# Nanobody design against a Caprinae lipocalin

A methionine in a target loop offers its flexible, nonpolar side chain to the binder at this site, with a neighboring tyrosine and several β-strands close by. The target is a lipocalin/cytosolic fatty-acid binding domain-containing protein from Caprinae, and the binder is a 114-residue nanobody. Every structure and binding outcome here comes from computation rather than experiment.

Target sequence: MKAVFLTLLLGLVCAAQEAPAQPESSEITAKWYTIYMAADHKEKIEEGGPLRTYFRQLECIDSCEKMSITFILTNYDSCTLITVVAQRAEENVYHVDYMGKNSVQLIPASESMLVFYAENFDGEKTTKVTYALGKGDSLSQEDIQKYEEINNERGIPNENTEDGSNTDNCPK

Starting nanobody: QVQLVESGGGLVQAGGSLRLSCAASGSIFSNSLRGWYRQAPGKQRELVAAIVSDRVLYYADSVKGRFTLSRDNAKNTVYLQMNSLKPEDTAVYYCNVPKEESYWGQGTQVTVSS

Structure prediction before any mutation:
């Protein structure tokens, strides 16, 4: 379900995507936890996969010209905390080097959910991945439905969704 | 202020072996992620292998079974053992640490002749 309706009149005018104004620091800077993740190449987010990412914090730097991204990688019995800094490249797009090249967009879908969308190019293939980020350990049904729609709009099969909160066994 | 130094590149015949080293100085912890990338002329840089702590997270399909990534924490050095080299492995190989700042070495040339 799209939140932008101005473009429905484009029966002869193009519909606007949920691409937007630059999100504000207040919508981004917080502790954030991965509740769900989904990818069009699901092996990348399965256990042991290079994009299976458990978020901990996002922070705008320099009026969101940079974004600090803090997350945990697991490898079965260990937790590794990693922080990378993304650079704003366009109004709503960040670039960061992590397991290849990444283009990142943030979608503040509600007061309680931020969707982190990335296109990762590892040198051989591009993977589209979303992380549904919440403030606690669960999302409302309304937010889950919004997340599913965001995946549909990007061609990410919702059957490729992995549980983040019940599989996150690392310190919060 | 992390500094990365790659070494071990050179010219080798197809079927041969090389061992690349990535020595790090500065504030790198043993559990940091380190990646090897390569870039052939006219191609985009590609991820070859990555290690966190003492466990390899990733090998590219083109190198699985031929390349082995390992770490010596006492020397703060990551090694890429490259066996059964092919001409298509010819590239500049770069070491990377994706911390708050993404740190890259200067690269080491690997040339595989047929």
């Amino acid at each position: 379900m799209k939140a932008v309706f101005l473009t429905l009149l484009l029966g002869l005018v193009c519909a606007a995507q949920e691409a937007p104004a630059q999100p504000e620091s207040s919508e981004i800077t917080a502790k954030w936890y991965t509740i769900y993740m989904a990818a069009d190449h699901k092996e990348k987010i399965e256990e042991g996969g290079p994009l299976r990412t458990y978020f901990r914090q996002l922070e705008c730097i320099d009026s969101c010209e940079k974004m600090s991204i803090t997350f945990i990688l697991t490898n079965y019995d260990s937790c590794t905390l990693i922080t990378v800094v993304a650079q704003r490249a366009e109004e709503n797009v960040y670039h960061v080097d992590y397991m290849g090249k990444n283009s990142v967009q943030l979608i503040p879908a509600s007061e309680s959910m931020l969707v982190f969308y990335a296109e990762n190019f590892d040198g051989e293939k591009t993977t589209k991945v979303t992380y549904a980020l919440g403030k606690g350990d669960s999302l409302s049904q309304e937010d889950i439905q919004k997340y599913e729609e965001i995946n549909n709009e990007r061609g990410i099969p919702n059957e490729n969704t992995e549980d983040g909160s019940n599989t996150d066994n690392c310190p919060k | 202020q992390v500094q990365l130094v790659e070494s071990g590149g050179g010219l080798v015949q197809a079927g041969g072996s090389l061992r690349l080293s990535c020595a790090a100085s500065g504030s790198i912890f043993s559990n940091s992620l380190r990646g090897w990338y390569r870039q052939a002329p006219g191609k985009q840089r590609e991820l070859v292998a990555a290690i966190v702590s003492d466990r390899v997270l990733y090998y590219a399909d083109s190198v699985k079974g031929r390349f082995t990534l390992s770490r010596d924490n006492a020397k703060n050095t990551v090694y890429l053992q490259m066996n059964s080299l092919k001409p298509e492995d010819t590239a500049v190989y770069y070491c990377n640490v994706p911390k708050e700042e993404s740190y890259w070495g200067q690269g080491t040339q690997v040339t595989v002749s047929s």

Numbering runs sequentially along each chain and follows no antibody scheme. Residues belong to the nanobody unless marked as the target's. At the start, framework residues meet target M99, G100 and the stretch around D122, CDR1 touches target Y98, CDR2 reaches from target P50 to T80, and CDR3 pairs with a target strand.

## A to W at position 50, L to H at 57, P to N at 98, E to T at 100

In CDR2, A50 rests on target M99, while L57 grazes target G48 and L73. In CDR3, P98 lies against target Y98, and E100 makes backbone hydrogen bonds with target T83 and V85.

Predicted affinity falls sharply from the starting design, which is kept. No reliable pose emerges, so crowding of target M99 by the tryptophan is only one possible cause.

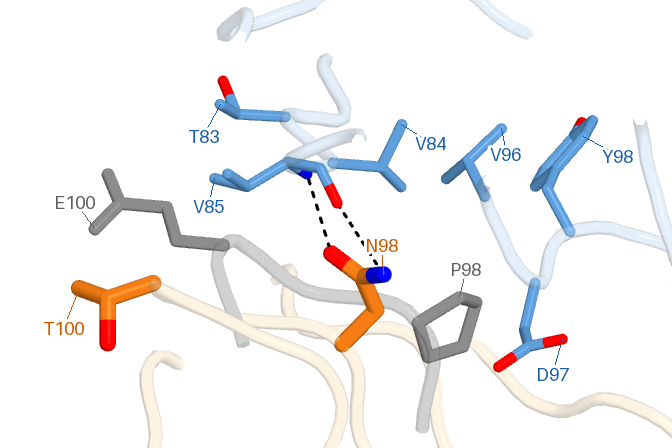
P to N at position 98 and E to T at 100 near target T83, V85 and Y98, with old side chains gray, new ones orange and target residues blue. Dashes in these pictures mark polar contacts in a single prediction; the text follows the consensus of the predictions, so the two can differ.

## S to N at position 32, V to N at 56

Neither S32 in CDR1 nor V56 in CDR2 keeps a steady contact with the target.

Predicted affinity rises, making this the best design so far. N56 now sits against target N75, which R55 no longer packs against, while N32 still lacks a stable partner. V52 gains target L73 and I82, and P98 gains target V84. The contacts point to position 56 and a small resettling of the interface, though neither mutation is tested alone.

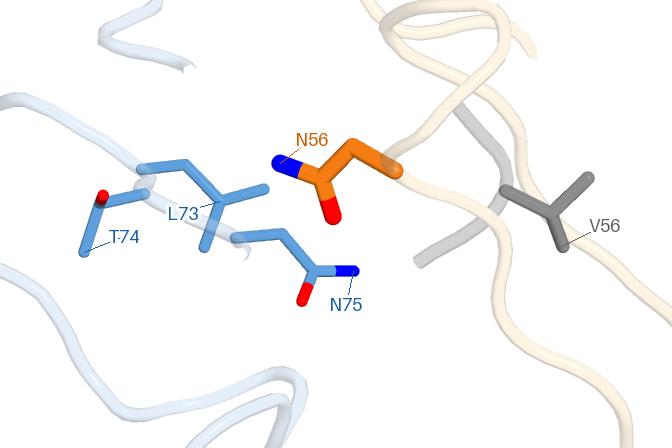
V to N at position 56 near target L73, T74 and N75, with the old binder laid onto the new pose.

## V to T at position 52, E to G at 100

V52 nestles among target L73, T80 and I82. E100, in the current pose, only brushes target V85 and Q87.

The pair brings a steep fall in predicted affinity and is dropped. Threonine puts a hydroxyl into a largely nonpolar patch and glycine loosens the backbone, but without a dependable pose, contacts cannot explain the result.

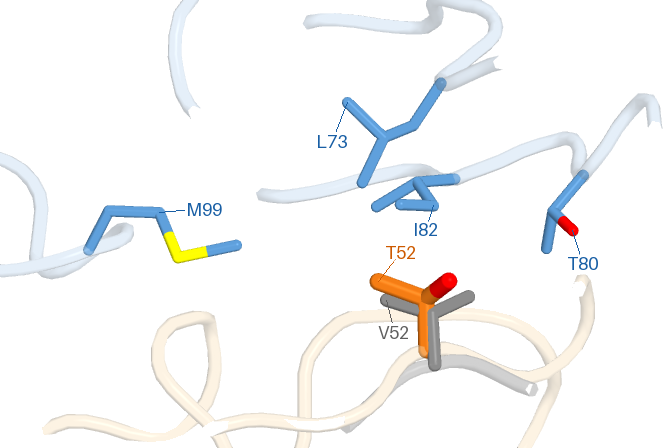
V to T at position 52, overlaid on the earlier pose beside target L73, T80 and I82.

## N to D at position 31, S to Y at 53, Y to R at 58, E to Q at 100

N31 in CDR1 hydrogen-bonds to the backbone of target L81, and Y58 in CDR2 leans on target P50. S53 skims target S78, as E100 does target V85 and Q87.

Predicted affinity falls far below the best design so far, and the nanobody cannot be placed with confidence. Trading an aromatic ring for a charge beside a proline may cost packing, although any of the mutations could contribute.

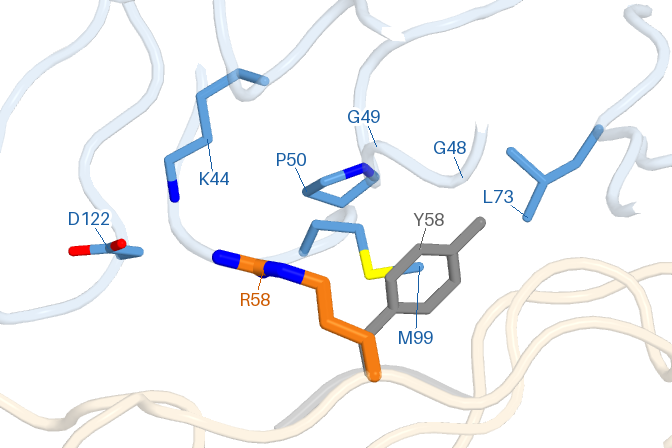
Y to R at position 58, overlaid on the earlier pose near target P50, L73 and M99.

## V to T at position 52, Y to F at 58, P to Q at 98, E to G at 100

V52 contacts target L73, T80 and I82, Y58 meets target P50, and P98 meets target V84. E100 has only glancing contacts.

Predicted affinity rises, and all four mutations are carried forward. F58 settles among target G49, P50, L73 and M99, a nonpolar patch that plausibly suits a ring without a hydroxyl. Q98 hydrogen-bonds to the backbone of target D97. G100 pairs with the backbone of target T83 and V85, while K99 gives up its bond to the latter. T52 stays on target T80, and D54 gains a hydrogen bond to that residue.

The same mutations at 52 and 100 fare badly as a pair, so F58, Q98 or both must make the difference.

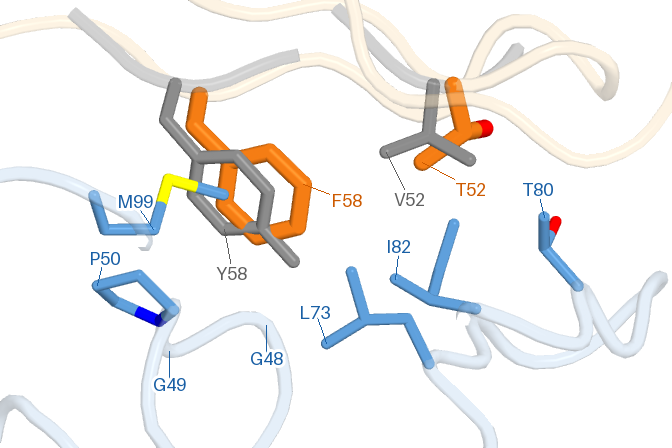
Y to F at position 58 and V to T at 52, with target P50, L73, T80 and M99.

## D to E at position 54, K to Q at 99

D54 in CDR2 touches target S78 and hydrogen-bonds to target T80. K99 in CDR3 scarcely reaches target T83.

With these mutations predicted affinity rises, giving a new best design so far. The longer E54 keeps the hydrogen bond and adds packing against target T80, while Q99 remains peripheral. N56 switches its hydrogen bond from target S78 to the backbone of target T74. Extra reach at 54 is a plausible reason, though removing the charge at 99 may also matter.

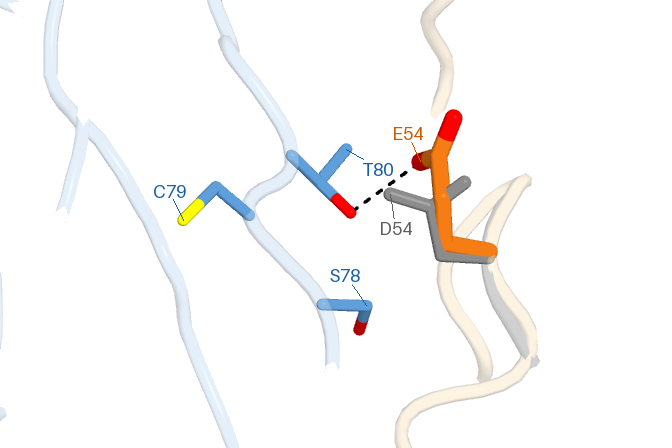
D to E at position 54 beside target S78, C79 and T80.

## E to I at position 54, N to F at 56

E54 hydrogen-bonds to target T80. N56 bonds to the backbone of target T74 and rests on target N75.

Predicted affinity falls, so neither mutation is kept. I54 hardly touches the target. F56 reaches target L73, N75 and M99, but F58 loses target G49, L73 and M99. Neither new side chain can hydrogen-bond, and the two rings appear to compete for one patch.

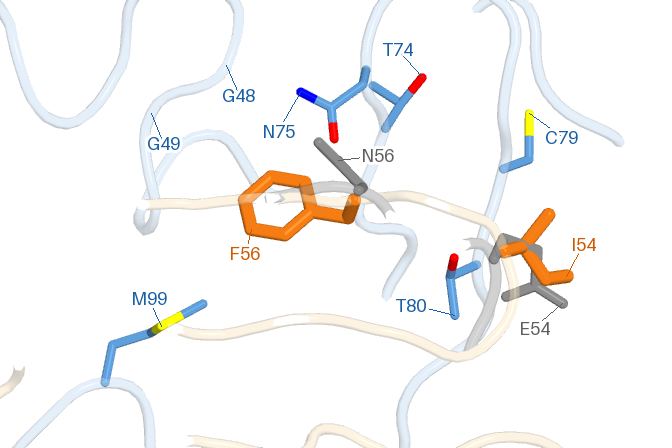
N to F at position 56 and E to I at 54, with target T74, N75, T80 and M99.

## Q to A at position 99, G to E at 100

Q99 grazes target T83, and G100 pairs backbone to backbone with target T83 and V85.

Relative to the best design so far, predicted affinity falls. A99 stays marginal. E100 packs against both target residues but keeps the backbone bond only to V85. Glycine may allow closer strand pairing in this version of the loop, although glutamate manages the same pairing in the starting design.

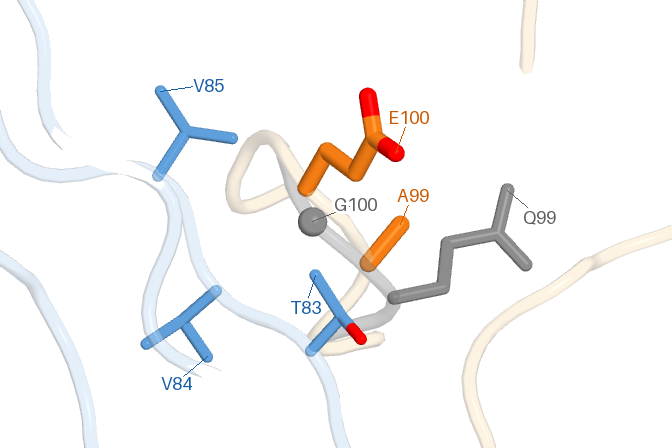
G to E at position 100 and Q to A at 99 along target T83, V84 and V85.

## L to Q at position 33, G to A at 100

L33 in CDR1 lies against target Y98 and M99, while G100 holds the strand pairing with target T83 and V85.

The fall in predicted affinity is large, and no trustworthy pose remains. A polar amide probably suits the tyrosine and methionine less well than leucine does, but the added methyl at 100 could share the blame.

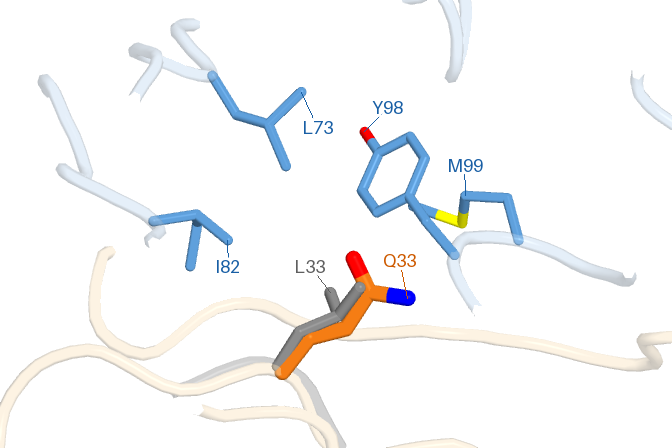
L to Q at position 33, overlaid on the earlier pose near target Y98 and M99.

## S to R at position 53, N to G at 56, F to W at 58, S to Y at 102

S53 brushes target T80, N56 engages target T74 and N75, and F58 covers the patch around target P50. S102 in CDR3 hydrogen-bonds to target D97.

Predicted affinity falls steeply. W58 retains most of the patch and bonds to the backbone of target G48, but R53 finds no steady partner, and the hydrogen bonds from positions 52, 56 and 102 disappear. D61 also comes near the like-charged target E124. Together, these polar losses probably outweigh the new bond.

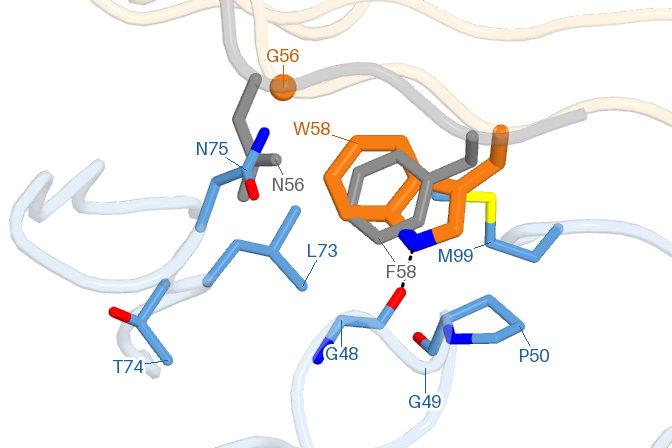
F to W at position 58 and N to G at 56, with target G48, P50, N75 and M99.

## L to Y at position 33, T to H at 52, S to K at 53, F to T at 58

L33 and F58 both contact target M99. T52 sits on target L73 and hydrogen-bonds to target T80, which S53 just reaches.

Here predicted affinity falls a long way, leaving the pose uncertain. Larger residues at 33 and 52 may crowd the interface, while threonine at 58 would cover much less nonpolar surface.

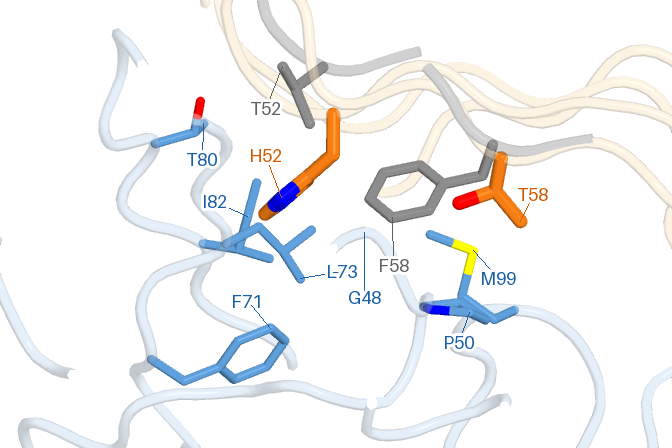
F to T at position 58 and T to H at 52, overlaid on the earlier pose near target P50, L73 and T80.

## L to R at position 33, F to N at 58

L33 covers target Y98 and M99, and F58 covers target G49, P50, L73 and M99.

Predicted affinity falls sharply, with no convincing placement of the nanobody. Both mutations swap a hydrophobic partner of target M99 for a charged or polar one, which likely makes this surface costly to bury.

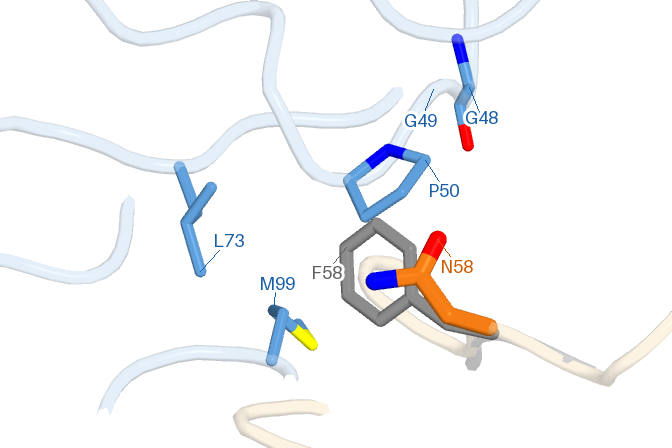
F to N at position 58, overlaid on the earlier pose among target G49, P50, L73 and M99.

## T to Y at position 52, F to W at 58

T52 and F58 share target L73, and T52 also hydrogen-bonds to target T80.

The result is a fall in predicted affinity. Y52 lies across target L73, T80 and I82 without the hydrogen bond, W58 keeps only target P50, and E54 loses target S78. The two enlarged side chains may be too bulky to sit well together.

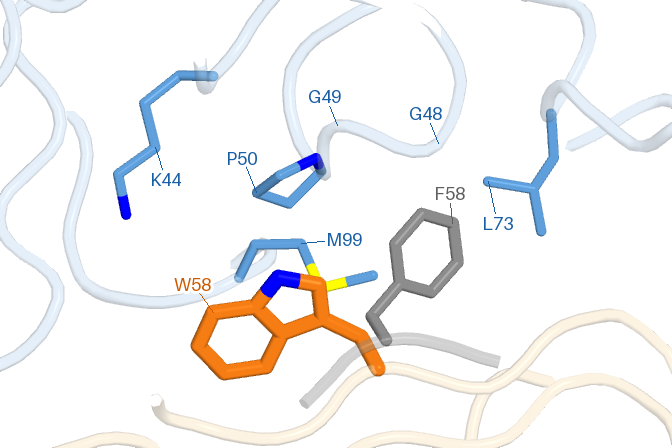
F to W at position 58 near target G49, P50, L73 and M99.

## N to F at position 32, S to A at 102

N32 makes faint contact with target I82, while S102 packs against target D97 and hydrogen-bonds to it.

Predicted affinity falls by a wide margin. F32 merely skims target T80 and I82, and A102 has no hydroxyl to offer the aspartate. N56 also trades the backbone of target T74 for target S78. Losing the serine's bond is a likely cause, though an aromatic ring with little to pack against may add to the cost.

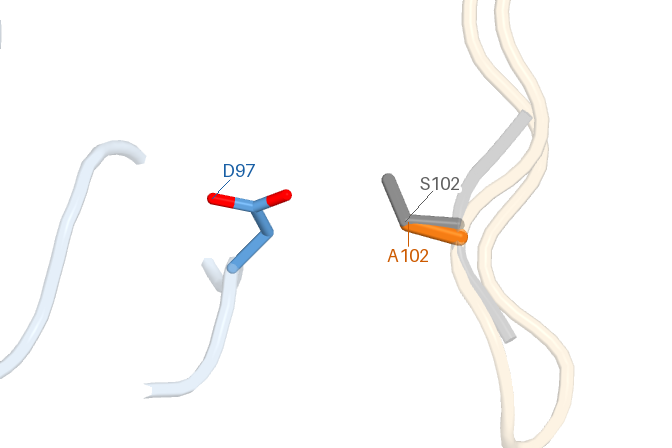
S to A at position 102 beside target D97.

## Q to D at position 98, Q to L at 99

Q98 rests on target V84 and bonds to the backbone of target D97. Q99 lightly touches target T83.

A large fall in predicted affinity follows, and no pose is reliable. Aspartate is shorter than glutamine and would bring negative charge near target D97, so lost reach and repulsion are reasonable guesses. The leucine's role is unresolved.

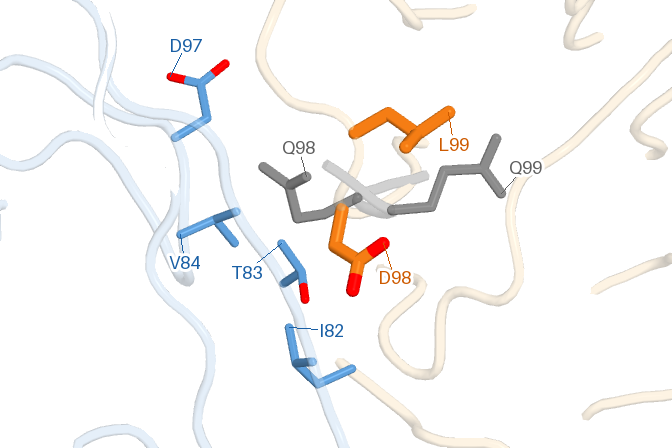
Q to D at position 98 and Q to L at 99, overlaid on the earlier pose near target T83, V84 and D97.

## T to K at position 52, E to G at 54, G to L at 100, S to F at 102

T52 and E54 hydrogen-bond to target T80, G100 to the backbone of target T83 and V85, and S102 to target D97.

Predicted affinity falls heavily, and the modelled complex is too uncertain to read. The mutations probably disturb polar contacts in CDR2 and CDR3 at once, and none can be singled out.

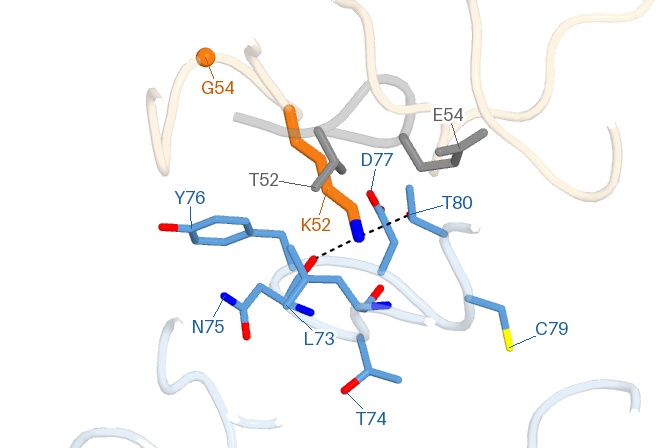
T to K at position 52 and E to G at 54, overlaid on the earlier pose near target L73, N75 and T80.

## F to E at position 58, Q to A at 98

F58 occupies the patch formed by target G49, P50, L73 and M99. Q98 spans target V84 and D97.

Against the best design so far, predicted affinity falls steeply, without a credible pose. A carboxylate is expected to sit poorly on that nonpolar patch, and alanine lacks the reach and amide of glutamine.

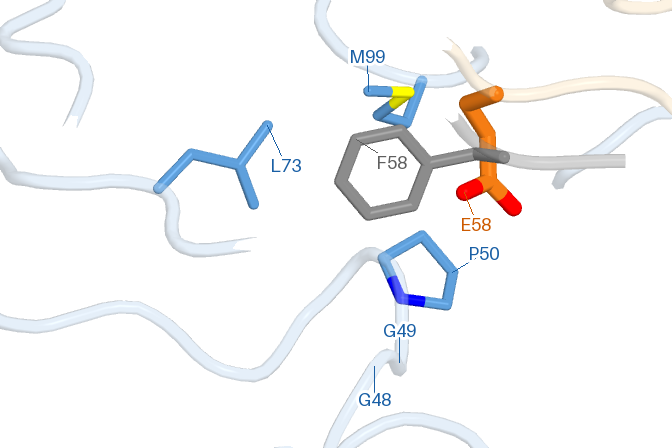
F to E at position 58, overlaid on the earlier pose beside target P50, L73 and M99.

## A to I at position 50, N to S at 56

A50 touches target M99, while N56 lies on target N75 and bonds to the backbone of target T74.

Predicted affinity falls, and the mutations are discarded. I50 still contacts target M99, but L33 loses that residue and gains target I82. S56 keeps target N75 and bonds to target S78 in place of T74. Added bulk at 50 may disturb packing around the methionine, and new contacts from N31 and Y37 evidently do not compensate.

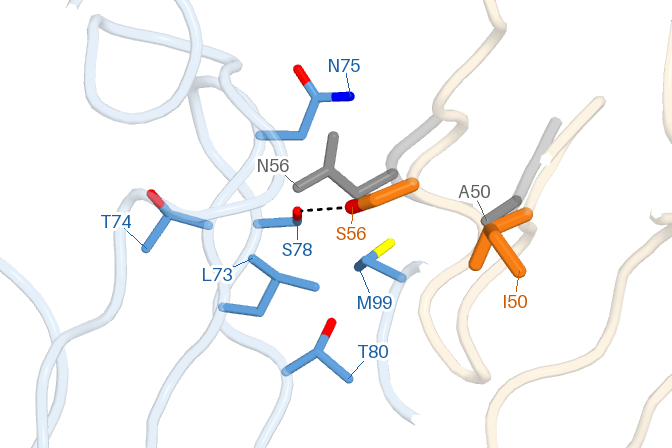
N to S at position 56 and A to I at 50, with target T74, N75, S78 and M99.

## The final design and what the predictions favor

The best design overall is the one that introduces E54 and Q99, on top of N32, T52, N56, F58, Q98 and G100. Its predicted affinity is far above that of the start, and its interface is modelled with confidence.

Final nanobody: QVQLVESGGGLVQAGGSLRLSCAASGSIFSNNLRGWYRQAPGKQRELVAAITSERNLFYADSVKGRFTLSRDNAKNTVYLQMNSLKPEDTAVYYCNVQQGESYWGQGTQVTVSS

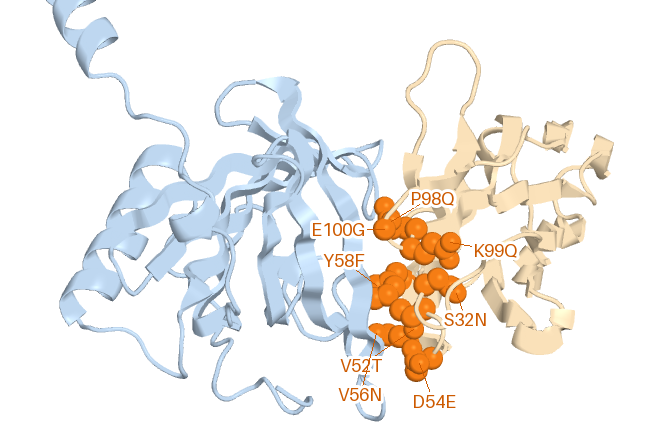
The whole final complex, with the target pale blue, the binder pale orange and side chains that differ from the start as orange spheres.

The predictions favor a nonpolar center around target M99: leucine at 33 and 47, a small alanine at 50, and phenylalanine at 58, which also covers target P50 and L73. Framework Y37 and L47 add hydrogen bonds to the backbone of target G100 and D122, respectively.

Around that center they favor polar side chains of suitable length. In CDR2, T52 and E54 bond to target T80, and N56 to the backbone of target T74. In CDR3, Q98 and S102 engage target D97, while glycine at 100 pairs with target T83 and V85. Because the mutations come in groups, these preferences depend on context: T52 and G100 are favored only in designs that also carry F58 and Q98.

The predictions argue against charged or small polar residues at 58, polar replacements at 33, added bulk at 50, 52 or 58, a competing ring at 56, negative charge at 98, and loss of the serine at 102.